Target, molybdenum cofactor biosynthesis protein MoaE from a Vulcanimicrobiota bacterium: MICEIVREAIDVRAIEASVLAPSCGGIVSFCGVVRERADDGREVEGLYYEAHEGMARASFMAIAEEVRATMPEVRLAIVHRVGALSIGEVAVAVVAAAPHRAEAFAAARFAIDALKERSPIWKQERYCDGERVWVENRCSGERQ

Starting binder, a 112-residue nanobody: EVQLVESGGGLVQAGGSLRLSCVASGIKRDLLYMAWYRQPPGNERDWVATIFDGLTIYADSVKGRFTVSRDNAKNTLYLQMNSLEPEDTATYYCWDLLINIWGQGTLVTVSS

Folding the sequences together gives this model.
Amino acid sequence: MICEIVREAIDVRAIEASVLAPSCGGIVSFCGVVRERADDGREVEGLYYEAHEGMARASFMAIAEEVRATMPEVRLAIVHRVGALSIGEVAVAVVAAAPHRAEAFAAARFAIDALKERSPIWKQERYCDGERVWVENRCSGERQ
Amino acid sequence: EVQLVESGGGLVQAGGSLRLSCVASGIKRDLLYMAWYRQPPGNERDWVATIFDGLTIYADSVKGRFTVSRDNAKNTLYLQMNSLEPEDTATYYCWDLLINIWGQGTLVTVSS
Repeated sequence: MICEIVREAIDVRAIEASVLAPSCGGIVSFCGVVRERADDGREVEGLYYEAHEGMARASFMAIAEEVRATMPEVRLAIVHRVGALSIGEVAVAVVAAAPHRAEAFAAARFAIDALKERSPIWKQERYCDGERVWVENRCSGERQ
Repeated sequence: EVQLVESGGGLVQAGGSLRLSCVASGIKRDLLYMAWYRQPPGNERDWVATIFDGLTIYADSVKGRFTVSRDNAKNTLYLQMNSLEPEDTATYYCWDLLINIWGQGTLVTVSS
């Protein structure tokens, strides 16, 4: 189980290698990637992430324990990058490995949904016109 | 203002069937991570079943007799209970695992 806040680029392949075990027949990786437009259509040059790092890591550990309680054979990693990110960079990686694909998919999906709902992580949208606006990392009342 | 409301409980004879419903209001996402618990009179809440995305998982005591399903268009979770036994007597609660919200419960009484 890996639960980290990092400032450097996320090495997704390294995380996958660390999560796999001989018992695992399926691995699912979700990557949240910085895209060129905000949800409202405005062009962004990048994002800036902040976190209450201690509380964020604790929330990742709680999420991982909930997955383990439901599916004890799942191996899970949750890694979120903080600081300034450019378009195309990975902001968050969730990697789940399991004996079979159904559990790996379910674990990865729950982990990202719960992280977005619960974790004290904030993003600042940095628009091409120079404006910078803090937004919440979750969408209240919308499908996630 | 998210609420879960259970219904469908009542008095039933052993061997009978009931279907419980849990209607979610104020939720605009699919009900991906839901559970049923029950509290027998004078006892702690016991886990019954969980939907966890595409997986359904049951306690050994209900496996083969109870079925959980959901209708996301109606924001409703169901518990179909067959071959009921007096030991199934309890208040049944639904629970949204993602946001940690419980319903108020619906009483099921199974008579001999």

The site is mostly helical, with target M71, A106, F110 and A114 forming a nonpolar patch among the charged E103, R109, D113, E117 and R118. From the binder's CDR1, L32 rests on target R109, while Y33 lies against target F110 and hydrogen-bonds to its backbone and to D113. In CDR2, F52 covers target T70, M71, A106 and F110, L55 meets target M71, E103 and A106, and D53 forms a salt bridge with target R109. In CDR3, L97 and L98 make backbone hydrogen bonds to target R118, and I99 touches target E117.

Numbering runs sequentially along each chain, without an antibody scheme, and every swap is in the binder. All structures and outcomes here are computed, and none has been checked by experiment.

Trial 1 makes Y33E, F52M, D53V and L97R, and predicted affinity decreases sharply. The variant cannot be placed reliably on the target. It gives up two interface rings and the acid that pairs with target R109, while adding charges near like-charged target D113 and R118. Any of these could be responsible.

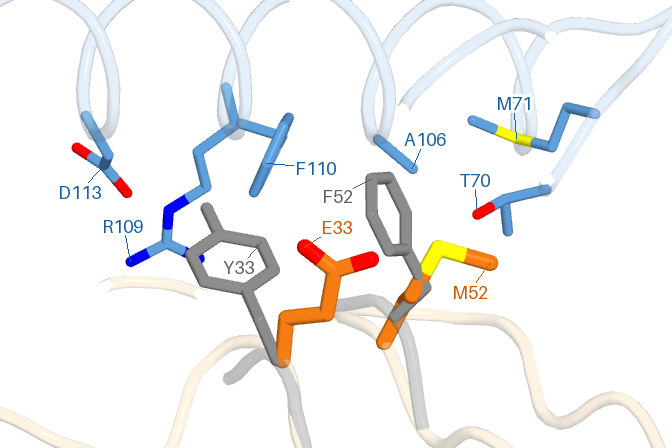
F52M and Y33E, overlaid on the earlier pose near target M71, F110 and D113, with old side chains gray, new ones orange and target residues blue. Throughout, dashed lines are the polar contacts of just the one model drawn; a bond that most other predictions lack is treated as absent in the text.

Trial 2, K28R with D30T, leaves predicted affinity about the same. Binder position 28 only brushes the target's C-terminal tail with either side chain, and T30 grazes target Q144 where D30 had no lasting partner. Both seem too peripheral to matter, and the starting design stays.

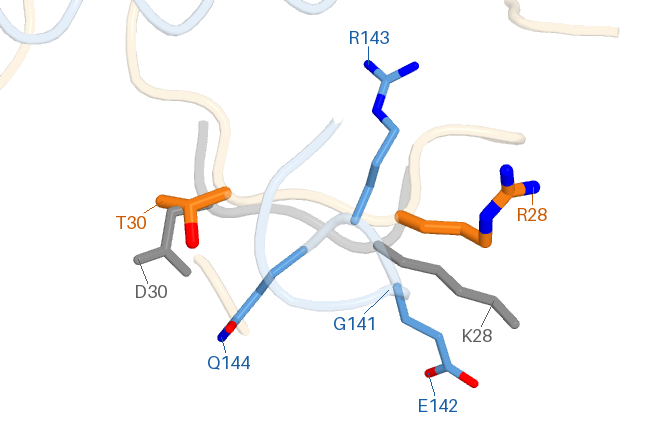
K28R and D30T beside target E142, R143 and Q144.

Trial 3 combines D53F and N100R for a predicted gain. Binder F53 trades the salt bridge for packing against target F105, A106 and R109, whose long side chain can support a ring. Binder N100 had no stable contact, whereas R100 lies against target R118 despite their shared charge. Either added surface could explain the gain, and both swaps enter the best design so far.

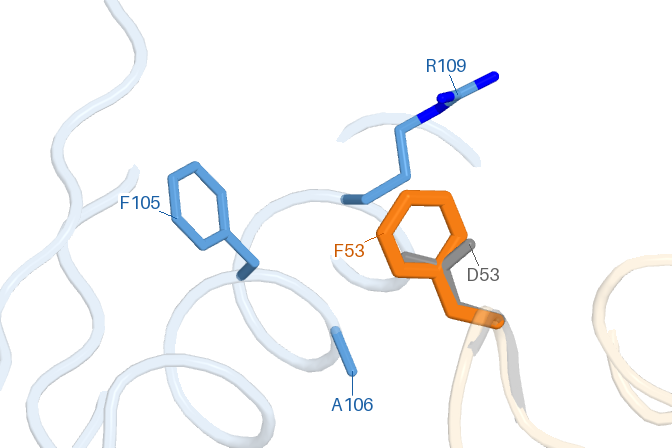
D53F with target F105, A106 and R109.

Trial 4, R29K with I57T, underperforms in silico. Binder K29 finds a salt bridge to target E117 that R29 lacked, but T57 loses the contact I57 made with target T70. The lost CDR2 packing may outweigh the new ion pair, and neither swap is kept.

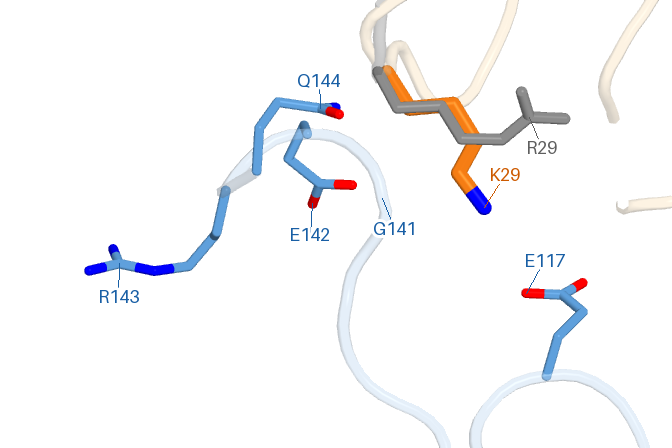
R29K with target E117 and the tail from G141 to Q144.

Trial 5 introduces K28N and L55V, and the calculation shows no clear preference. Binder N28 still only skims the target's tail. Binder V55 keeps target M71 and E103 and exchanges A106 for A102. Elsewhere, binder L98 reaches target E117 and binder R100 pairs with target E66, without evident benefit. The swaps are set aside.

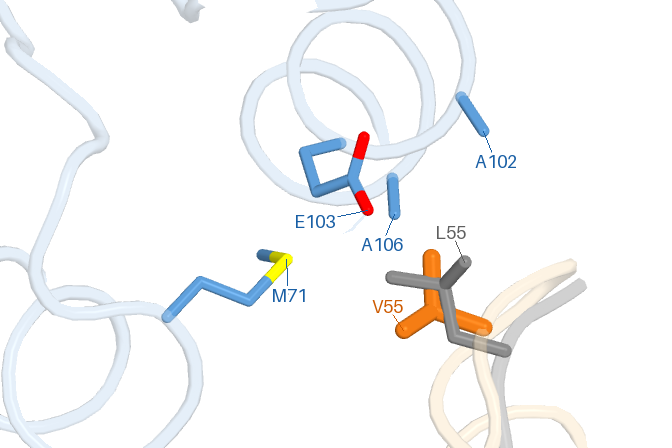
L55V among target M71, A102, E103 and A106.

Trial 6 makes I27P, R29E, F53N and I99T, at a large predicted loss. No dependable binding mode emerges. Small polar side chains replace binder F53 and I99, which plausibly removes packing around target F105 and E117. Binder positions 27 and 29 had no stable contacts, although a proline and a charge reversal could disturb CDR1.

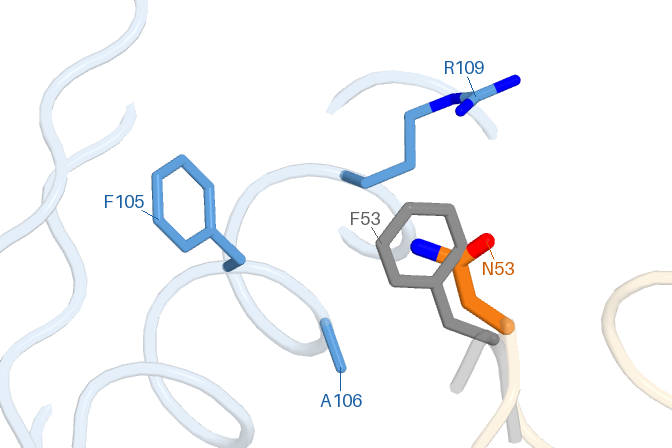
F53N beside target F105, A106 and R109.

Trial 7 pairs F52M with L55V, and predicted affinity holds roughly level. Binder M52 retains target T70 and F110 but loses M71 and A106, both of which binder V55 touches. Methionine, long and nonpolar, appears an adequate substitute for the ring in this setting. Neither swap is carried forward.

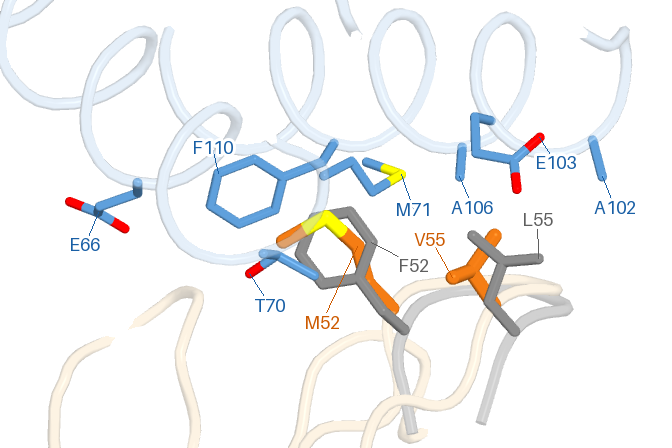
L55V and F52M with target T70, M71, A102, A106 and F110.

Trial 8, F52T with R100N, is strongly disfavored by the calculation. The model settles on no reliable complex. The starting design docked with N100, so suspicion falls on binder T52, probably too small and polar to cover target M71 and F110, though the two swaps are not separated.

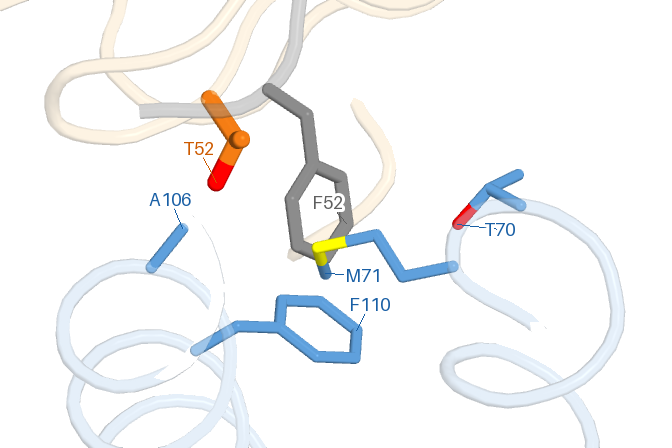
F52T facing target T70, M71, A106 and F110.

Trial 9 brings K28N, F53D, G54E and I57R, and predicted affinity increases. Binder D53 gives up target F105 and restores the salt bridge to R109. Binder R57 hydrogen-bonds to the backbone of target T70, where isoleucine only packed. Binder N28 grazes the tail and E54 has no steady partner, while L32 gains target R109 and L55 gains target A102. Credit cannot be assigned to one swap, but a ring at position 53 is evidently dispensable. All four join R100 in the best design so far.

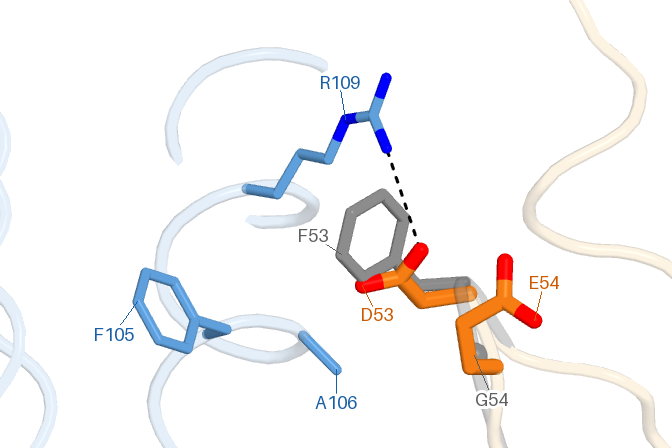
F53D and G54E near target F105, A106 and R109.

Trial 10, D30E with L55A, gives a large predicted loss. Binder position 30 has no stable contact before or after, whereas A55 loses target M71, A102 and E103. The salt bridge from binder D53 also disappears, as does the packing of binder Y33 on target D113. Alanine is probably too short here, loosening the neighboring interface as well.

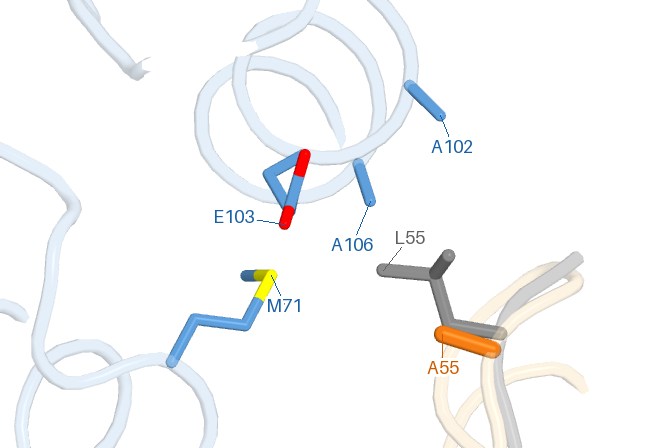
L55A opposite target M71, A102, E103 and A106.

Trial 11 makes F52P and R57K, and the variant underperforms badly in silico. Its placement is too uncertain for contacts to be read. Proline removes the ring over target F110 and may distort CDR2, while lysine may not reproduce arginine's hydrogen bond to target T70.

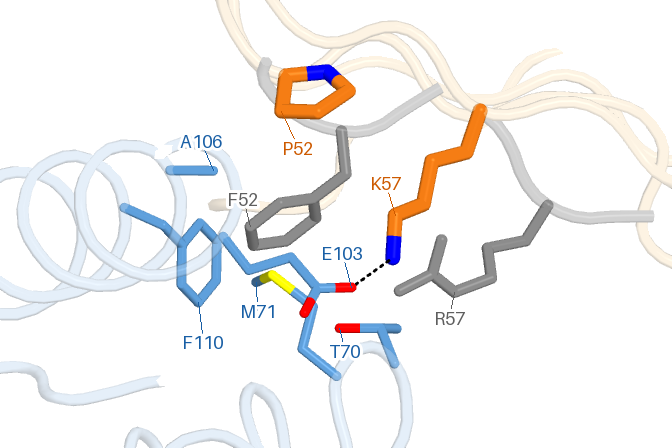
F52P and R57K with target T70, M71, E103 and F110.

Trial 12 tries N28H and L97F, with essentially no change in predicted affinity. Binder H28 stays at the fringe, by the target's tail. Binder F97 keeps the backbone hydrogen bond to target R118 and adds packing on F110. The contacts do not explain why this brings no gain, and the swaps are dropped.

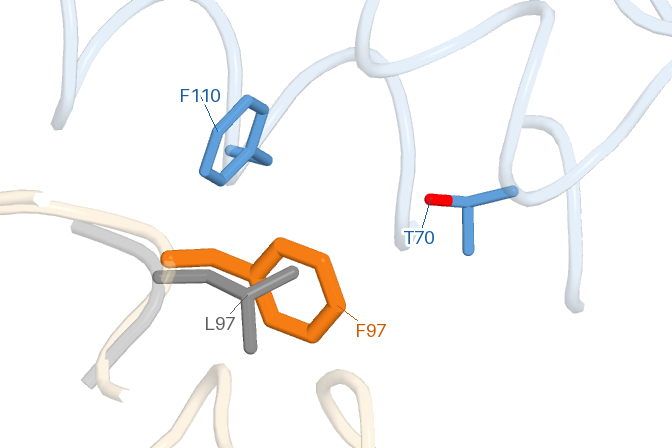
L97F near target T70 and F110.

Trial 13 combines Y33F, L55Y, R57S and L98F, which the calculation strongly disfavors. No trustworthy pose results. Binder F33 lacks the hydroxyl for hydrogen bonding to target F110 and D113, and S57 may fall short of target T70. Rings at binder positions 55 and 98 could also crowd spaces that fit leucine.

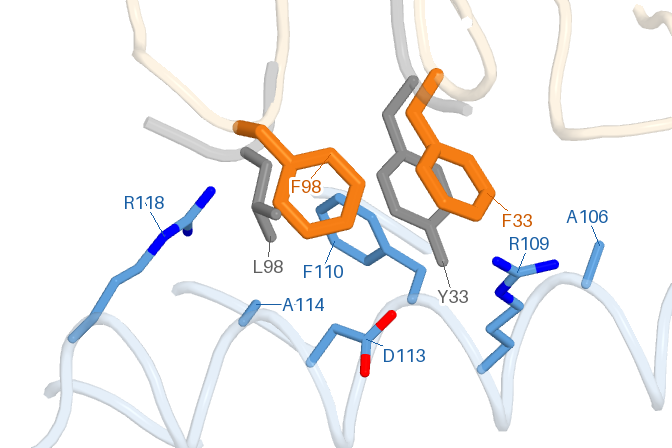
L98F and Y33F with target F110, D113, A114 and R118.

Trial 14 makes Y33W, F52V, R57T and L98M, and predicted affinity decreases steeply. Binder W33 lies on target R109 and F110 without either of tyrosine's hydrogen bonds. Binder V52 no longer reaches target A106 or F110, T57 lets go of target T70, and binder D53 loses its salt bridge. Binder M98 keeps leucine's contacts and adds target E117, so the other swaps are the likelier causes.

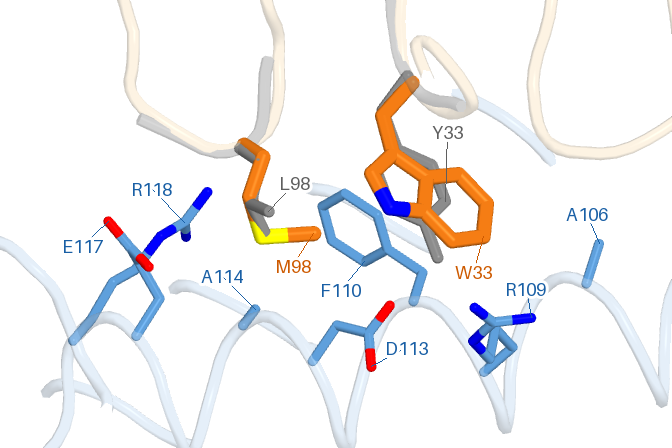
L98M and Y33W with target R109, F110, D113 and E117.

Trial 15, L55V with L97I, outperforms the best design so far in silico. Binder V55 holds target M71, A102 and E103, as leucine did. Binder I97 keeps the backbone bond to target R118 and adds contact with F110. Elsewhere, binder R57 gains a salt bridge to target E73, and binder L98 reaches target E117. Earlier variants carrying L55V were neutral, which points toward I97. However, their background differed, and F97 touched the same target ring without benefit, so the attribution is tentative. Both swaps are kept.

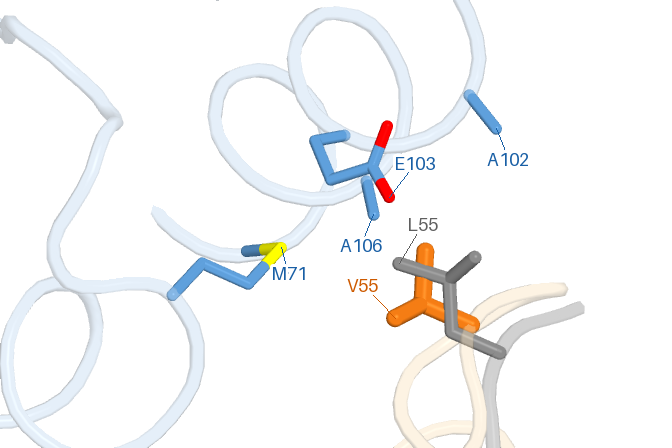
L55V against target M71, A102, E103 and A106.

The best design overall carries K28N, G54E, L55V, I57R, L97I and N100R, with a large predicted gain over the start and a confidently modelled interface: EVQLVESGGGLVQAGGSLRLSCVASGINRDLLYMAWYRQPPGNERDWVATIFDEVTRYADSVKGRFTVSRDNAKNTLYLQMNSLEPEDTATYYCWDILIRIWGQGTLVTVSS

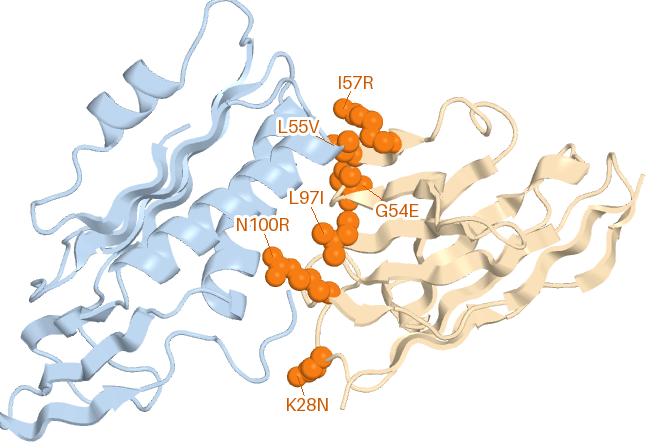
The whole final complex, with the target pale blue, the binder pale orange and side chains that differ from the start as orange spheres.

The predictions favor a binder that covers the nonpolar patch around target M71, A106 and F110 and pairs with the charges around it. Binder position 33 suits tyrosine, which both packs and hydrogen-bonds. Position 52 suits a large nonpolar side chain, phenylalanine or possibly methionine, and position 55 suits valine or leucine. In CDR3, aliphatic residues at 97 to 99 cover target F110, D113, A114 and E117, while the backbone holds target R118.

Around that core, the favored design pairs binder D53 with target R109, although phenylalanine also fits there. Binder R57 pairs with target E73 and E103, and binder R100 with target E66, despite nearby R118. Swaps at binder positions 28 and 30 show no clear benefit.

The calculation disfavors variants that replace binder Y33, put threonine, valine or proline at 52, shrink 55 to alanine, or leave a short polar side chain at 57. Each of these came with other swaps, so the individual cautions remain inferences.